A nanobody against a bacterial tetratricopeptide repeat protein

A lysine near the C-terminus of the target, a bacterial tetratricopeptide repeat protein, stood out in this binding site. Its long side chain offered both a hydrocarbon stem for packing and a charged tip for hydrogen bonding. The binder was a nanobody. The structures and binding outcomes described here are all predictions, with no affinity measurements behind them.

Target sequence: MKNELLSQKIVDFTQKAKALMLNGNYQASINKYKEALDLLGEKAMNSKYAVMLFSGIGEIYFLQKKWEDALEYYGYAVNSDGGLGEPLIHLRLGQLRFELGHIEKAKDELLRAYMGGGDLMFKGEDPKYFQIICEIVCKASST

Starting nanobody sequence: DVQLVESGGGLVQPGGSLRLSCAASESTIRGYYMAWYRQGPGEQRELVAVITPGDSEIYADSVKGRFTISRDNAKNMVYLLMSNLRPEDTAVYYCNRAGEEPWGQGTQVTVSS

A model of the two together, with the target as the first chain:
Amino acid sequence: MKNELLSQKIVDFTQKAKALMLNGNYQASINKYKEALDLLGEKAMNSKYAVMLFSGIGEIYFLQKKWEDALEYYGYAVNSDGGLGEPLIHLRLGQLRFELGHIEKAKDELLRAYMGGGDLMFKGEDPKYFQIICEIVCKASST
Amino acid sequence: DVQLVESGGGLVQPGGSLRLSCAASESTIRGYYMAWYRQGPGEQRELVAVITPGDSEIYADSVKGRFTISRDNAKNMVYLLMSNLRPEDTAVYYCNRAGEEPWGQGTQVTVSS
């Protein structure tokens, strides 16, 4: 498949997936992301689109509070090319670990999100997630 | 009550290296999150590096690839190996154990061209 055609199809599927998600059609949105992943084939995790596609699916499961499914897909995202060190991915992994009762792993991931993206990563999120790392990061403030 | 003393700072040229030490006494560092912070002139104190109880290392983006945090639980020591230093690394560096209120005196690192 020509790179230009592949790129255009990925963009097309992603736009449709986002529209479906915003309308609350979660499974249809997930299906569009999976159609895009199918175009990438068995080497999807090596693609420059992988982080965005897996995170898209992970986010839909996260919005539904399907913690285990979300963790699976954010796990794919972090292991994809360019995923490790991305603050949003680590924020979501930390939140998911927290919800699943894996508190030490949650602290690790939330610290990675904070140290990569700062306070802004936690703006609008439930305060409980920031609270478990506060003993470390709240010490950073000084006059 | 853990007591922490930072040392190893100094004046270096850009591109240089320093190794900071944090000696703990009166209590152990084993099983605790240990961290290095720094405060530059007129700046807020910022978190630089963390070492977890399981020895995972976490770094601020500004120092990734240049700084290495480590610890020696038997000697009750924490270290920060700094390489390829830049003028913006100029700061007083502090070590701390999670949950402890008092800061030590810190150790001054000055990177001057």
């Amino acid at each position: 498949m020509k790179n230009e055609l592949l790129s255009q199809k990925i963009v097309d599927f992603t736009q449709k997936a986002k529209a479906l998600m915003l309308n609350g059609n979660y499974q249809a949105s997930i299906n569009k992301y999976k159609e895009a992943l199918d175009l990438l084939g068995e080497k999807a995790m090596n693609s420059k689109y992988a982080v965005m596609l897996f995170s898209g699916i992970g986010e839909i499961y996260f919005l539904q509070k399907k913690w285990e499914d979300a963790l699976e897909y954010y796990g794919y995202a972090v292991n994809s090319d360019g995923g490790l060190g991305e603050p949003l991915i680590h924020l979501r992994l930390g939140q998911l670990r927290f919800e699943l009762g894996h508190i030490e792993k949650a602290k690790d991931e939330l610290l990675r999100a904070y140290m990569g993206g700062g306070d802004l990563m936690f703006k609008g999120e439930d305060p409980k997630y920031f609270q478990i790392i506060c003993e470390i990061v709240c010490k950073a403030s000084s006059t | 009550d853990v007591q922490l003393v930072e040392s190893g700072g100094g004046l270096v040229q850009p591109g240089g290296s320093l190794r900071l030490s944090c000696a703990a006494s009166e209590s152990t560092i084993r099983g605790y999150y240990m961290a290095w912070y720094r405060q530059g002139p007129g700046e807020q104190r910022e978190l630089v590096a963390v070492i977890t109880p399981g020895d995972s290392e976490i770094y601020a983006d500004s120092v990734k690839g240049r700084f290495t945090i480590s610890r020696d639980n038997a000697k009750n020591m924490v270290y920060l190996l700094m390489s390829n230093l830049r003028p913006e690394d100029t700061a007083v560096y502090y070590c701390n154990r999670a949950g402890e209120e008092p800061w030590g005196q810190g150790t001054q690192v000055t990177v001057s061209s």

Residues are numbered sequentially along each chain, without an antibody numbering scheme. The lysine, target K139, was contacted by the binder's CDR3 loop and by its framework residues Y37 and W103. Nearby, target L111, M115, I136 and V137 formed a hydrophobic helical surface, bordered by charged residues and covered by binder Y33, L47, V50 and I58. Each variant was compared with the baseline, the best design up to that point.

1. Y59V in CDR2 and A98Y in CDR3 were together predicted to weaken binding greatly. Binder Y59 had only grazed target M115, while A98 had packed against target E135. The variant could not be placed reliably on the target. A tyrosine may have been too bulky for position 98, but the two mutations were not separated here.

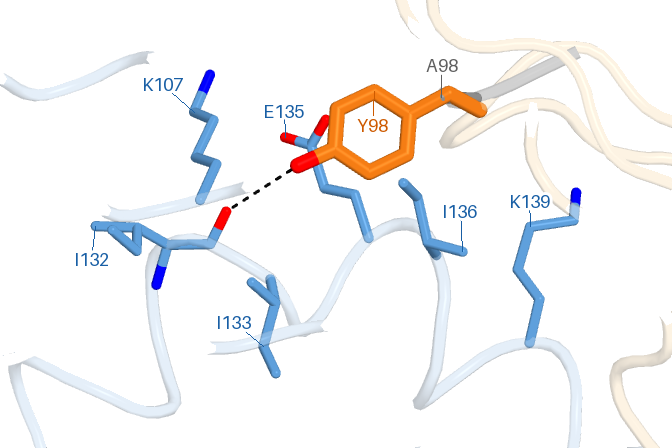
A98Y near target E135, I136 and K139, with the old side chain in gray, the new one in orange and target residues in blue. Dashes in these pictures mark polar contacts in a single prediction; the description keeps to bonds found in a majority of the models.

2. Combining Y33L in CDR1 with I58F in CDR2 gave a large predicted loss of binding. Binder Y33 had hydrogen-bonded to target E104 and rested on K107, L111 and I136, while I58 had lain against target D108, L111, R112 and M115. Leucine lacked the ring and hydroxyl, and phenylalanine replaced a compact branch with a broad ring. No dependable complex emerged, and either mutation could have been responsible.

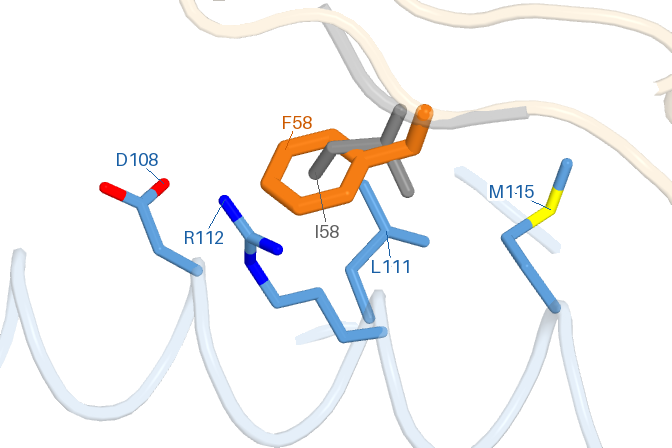
I58F beside target D108, L111, R112 and M115.

3. Y33R with I58E was predicted to weaken binding severely. The binding geometry became uncertain, so the new contacts could not be read. Although arginine and glutamate might in principle have paired with target E104 and R112, both replaced residues that covered target L111. Putting charges over that hydrophobic surface was probably costly.

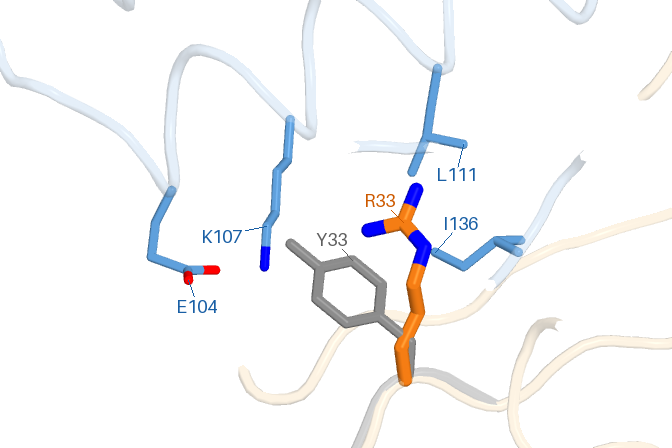
Y33R near target E104, K107, L111 and I136, with the variant superimposed on the earlier design's pose.

4. A98G alone was predicted to weaken binding. It removed the methyl group that had packed on target E135, and the variant had no well-defined position on the target. Glycine also loosens a backbone, which may have unsettled this version of CDR3.

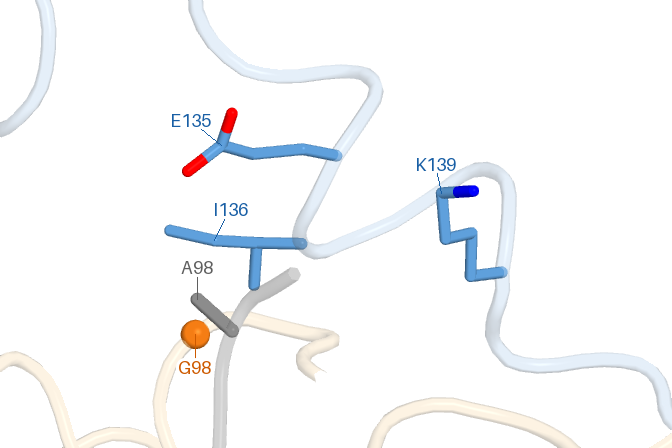
A98G near target E135, I136 and K139.

5. E100D, in CDR3, was predicted to strengthen binding, and this variant became the baseline. The backbone of binder E100 had hydrogen-bonded to target K139, whereas D100 made no persistent contact with the target. Direct contacts therefore did not explain the gain. The shorter side chain, with the same charge, may have changed the loop's preferred shape.

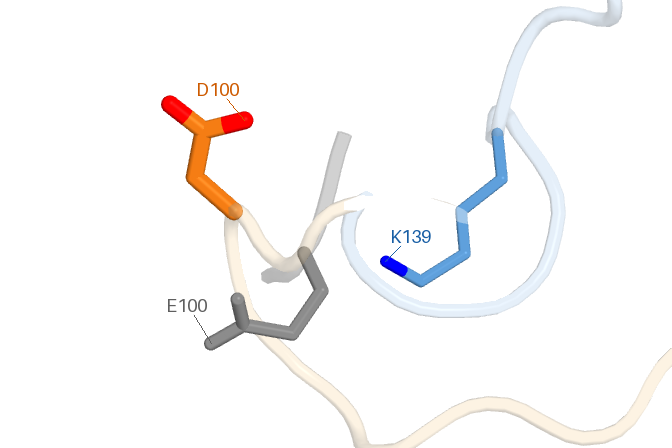
E100D near target K139.

6. Y59V paired with A98L was predicted to weaken binding substantially. Binder position 59 still only brushed target M115. A98 had packed on target E135 and I136, but L98 kept only I136. Binder D61 and G99 gained backbone hydrogen bonds to target M115 and E135, respectively, while binder V50 lost its packing on M115. The larger leucine may have shifted the fit, although a contribution from Y59V could not be excluded.

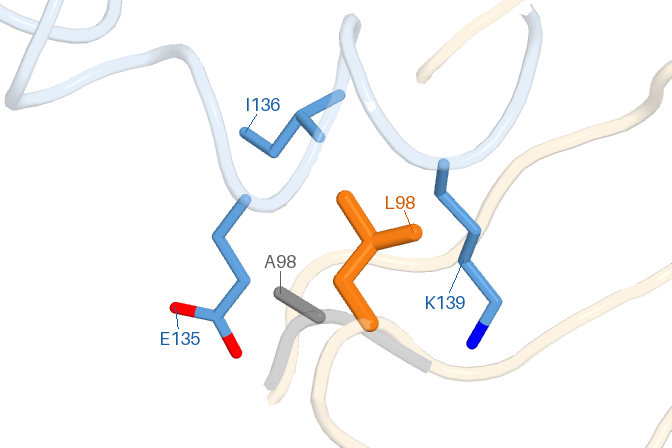
A98L beside target E135, I136 and K139.

7. S56D, in CDR2, was predicted to strengthen binding and was carried forward. The serine had made only marginal contact with target D108 and R112. The aspartate formed a salt bridge with R112, and binder Y33 gained a hydrogen bond to D108. These gains apparently outweighed the repulsion expected from placing D56 close to the similarly charged D108.

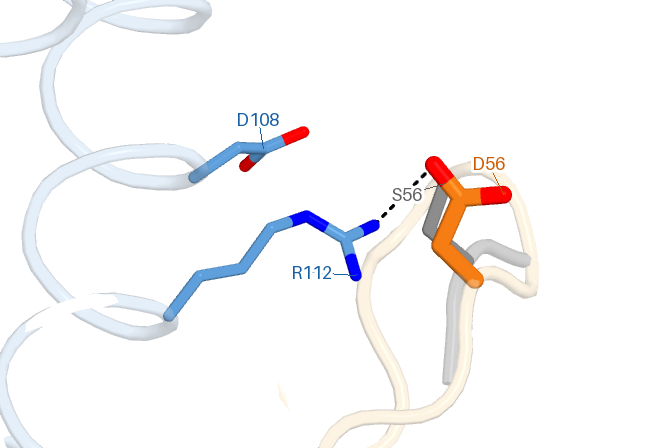
S56D beside target D108 and R112.

8. Lengthening a CDR3 side chain with N96Q was predicted to weaken binding. In this baseline, binder N96 made only light contact with target K139, whereas Q96 both packed on the lysine and hydrogen-bonded to it. Meanwhile, the backbone hydrogen bond to K139 passed from binder G99 to D100. The extra methylene may have bought a local contact at the expense of the loop's overall fit.

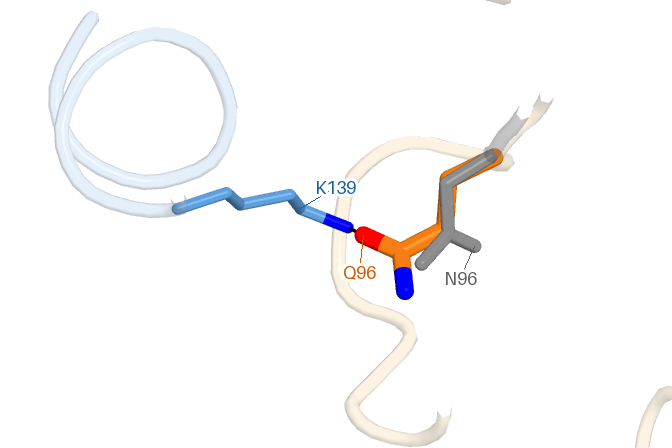
N96Q beside target K139.

9. Y59F and A98G together were predicted to strengthen binding, and both entered the baseline. Binder F59 skimmed target M115 as the tyrosine had, and G98 exchanged the alanine's packing on target E135 for glancing contact with E135 and K139. These contacts offered no clear explanation. A98G had been unfavorable in variant 4, so the gain could have come from Y59F, or from glycine behaving differently alongside F59, D56 and D100.

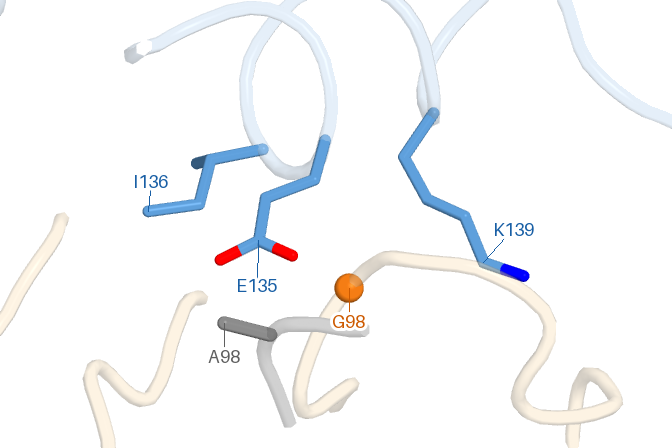
A98G near target E135, I136 and K139.

10. Y33F was predicted to weaken binding. The ring still packed on target K107, L111 and I136, but without its hydroxyl it could not hydrogen-bond to target D108. Binder I58 now packed on D108, and the salt bridge between binder D56 and target R112 disappeared. The hydroxyl thus seemed to help organize the polar edge of the site.

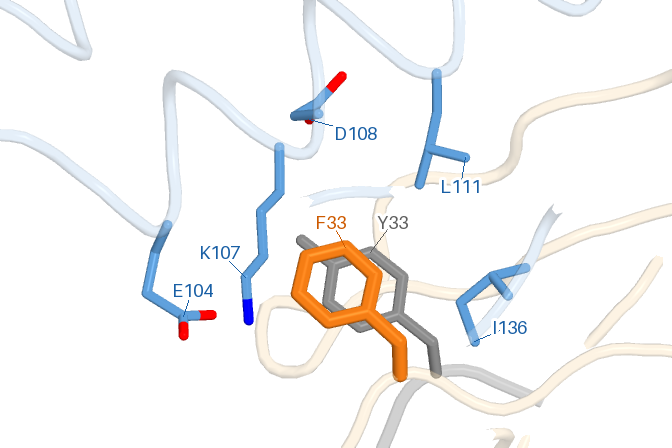
Y33F among target E104, K107, D108, L111 and I136.

11. F59P with N96Y brought a steep fall in predicted binding. Binder position 59 stayed in slight contact with target M115. Y96 kept the asparagine's packing on target K139 and added a hydrogen bond to the backbone of target E135. However, binder G99 lost its backbone hydrogen bond to K139, and binder V50 replaced L47 against target I136. The bulky tyrosine could have displaced CDR3, or the proline could have distorted the strand that carried it.

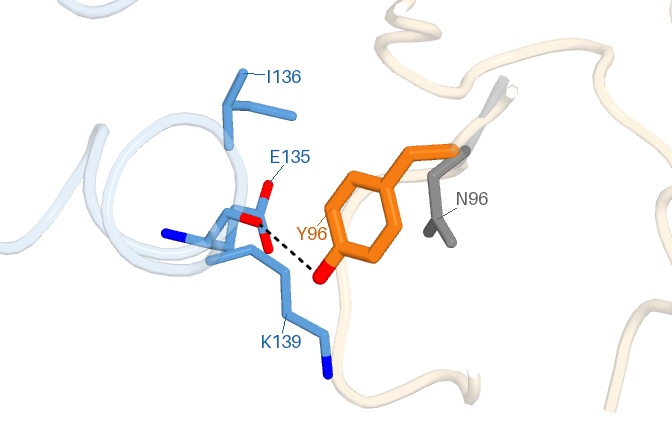
N96Y beside target E135, I136 and K139.

12. Y33G combined with I58Y was predicted to weaken binding sharply, and no credible arrangement of the complex was found. Glycine removed all of binder Y33's side-chain contacts, with target K107, D108, L111 and I136. Tyrosine introduced a large ring where binder I58 had fitted against target L111, R112 and M115. As in variants 2 and 3, the two effects could not be disentangled.

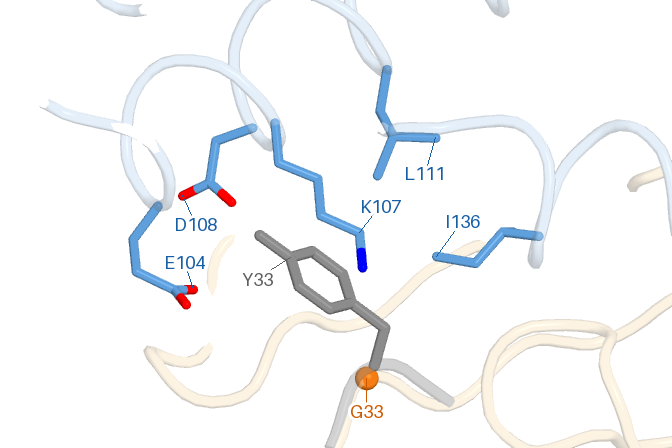
Y33G near target E104, K107, D108, L111 and I136, with the variant superimposed on the earlier design's pose.

13. N96D was predicted to weaken binding greatly. The aspartate preserved the packing on target K139 and added a salt bridge to it, but binder Y37 lost its packing on the same lysine. The charge may have drawn K139 away from the aromatic ring, or been costly to shield from water. Together with variants 8 and 11, this suggested that a new bond from position 96 did not make up for disturbing its neighbors.

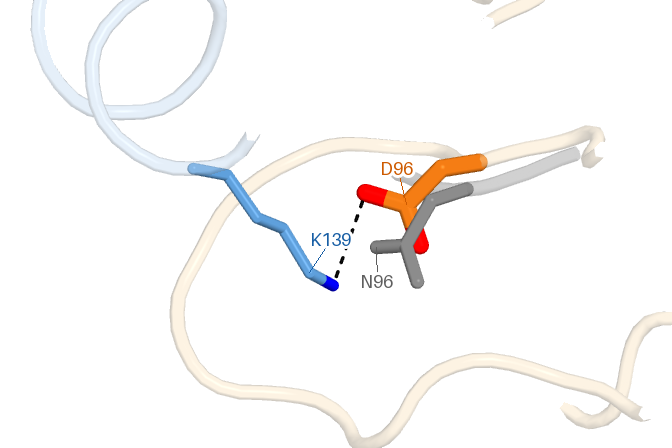
N96D beside target K139.

14. P102T, in CDR3, was predicted to weaken binding. Neither residue touched the target consistently, yet the hydrogen bonds around target K139 were rearranged. Those from the backbones of binder G99 and E101 gave way to bonds from N96 and the R97 backbone, and binder R45 bonded to the lysine's backbone. The rigid proline had probably helped to hold the loop in shape.

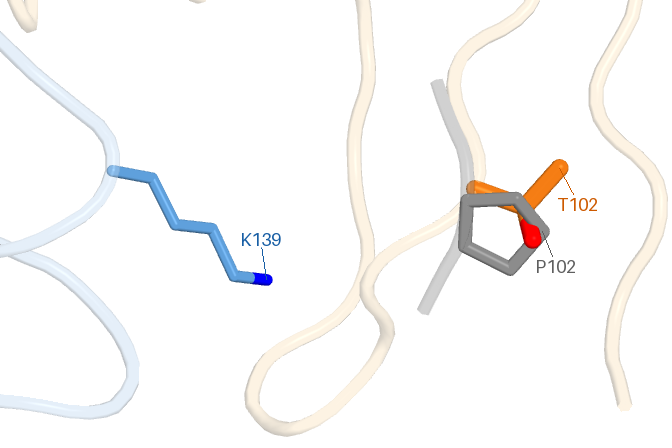
P102T near target K139.

15. With G98Y, binding was predicted to weaken drastically. Binder G98 had lain lightly against target E135 and K139, and the tyrosine variant had no reliable binding position. This single mutation supported the suspicion raised by variants 1 and 6 that position 98 had little room for a large side chain.

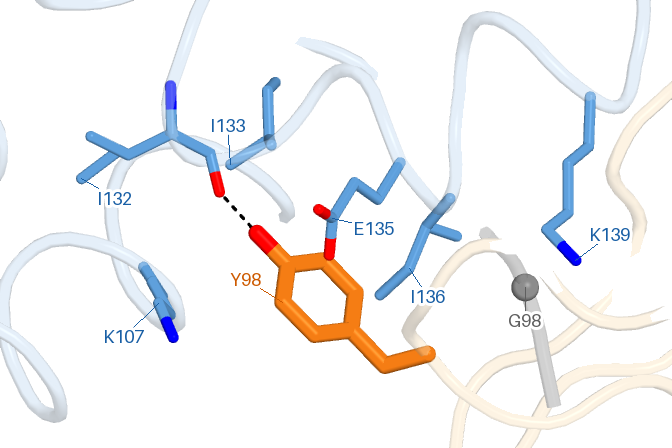
G98Y near target K107, E135, I136 and K139.

The best design overall was variant 9, which carried S56D, Y59F, A98G and E100D. It was predicted to bind far more strongly than the starting nanobody, although its modelled interface was only moderately certain.

Final nanobody sequence: DVQLVESGGGLVQPGGSLRLSCAASESTIRGYYMAWYRQGPGEQRELVAVITPGDDEIFADSVKGRFTISRDNAKNMVYLLMSNLRPEDTAVYYCNRGGDEPWGQGTQVTVSS

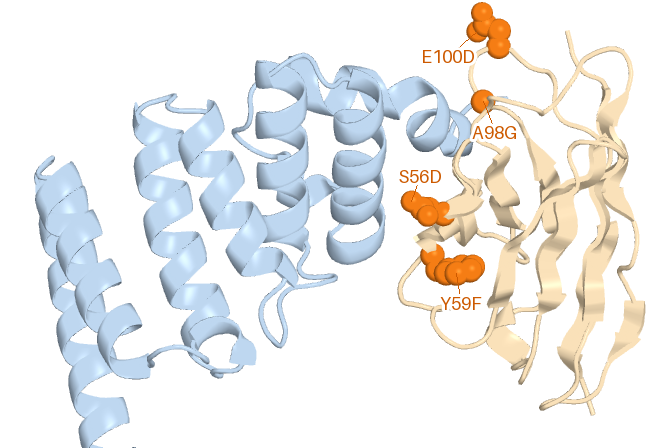
The final complex, with the target in pale blue, the binder in pale orange and the side chains that differ from the start as orange spheres.

Over the target's hydrophobic surface, the predictions favored tyrosine at binder position 33, with its ring on target L111 and I136 and its hydroxyl bonded to D108. Aliphatic L47, V50 and I58 covered target M115, although none was tested alone. At the edge, an aspartate at binder position 56 suited target R112. Target K139 was best accommodated by aromatic Y37 and W103, a small neutral asparagine at 96 and the backbones of G99 and E101, in a loop with a very small residue at 98, aspartate at 100 and proline at 102. The predictions disfavored bulk at 98, extra length or negative charge at 96, loss of the Y33 hydroxyl, and the joint replacements tried at 33 and 58.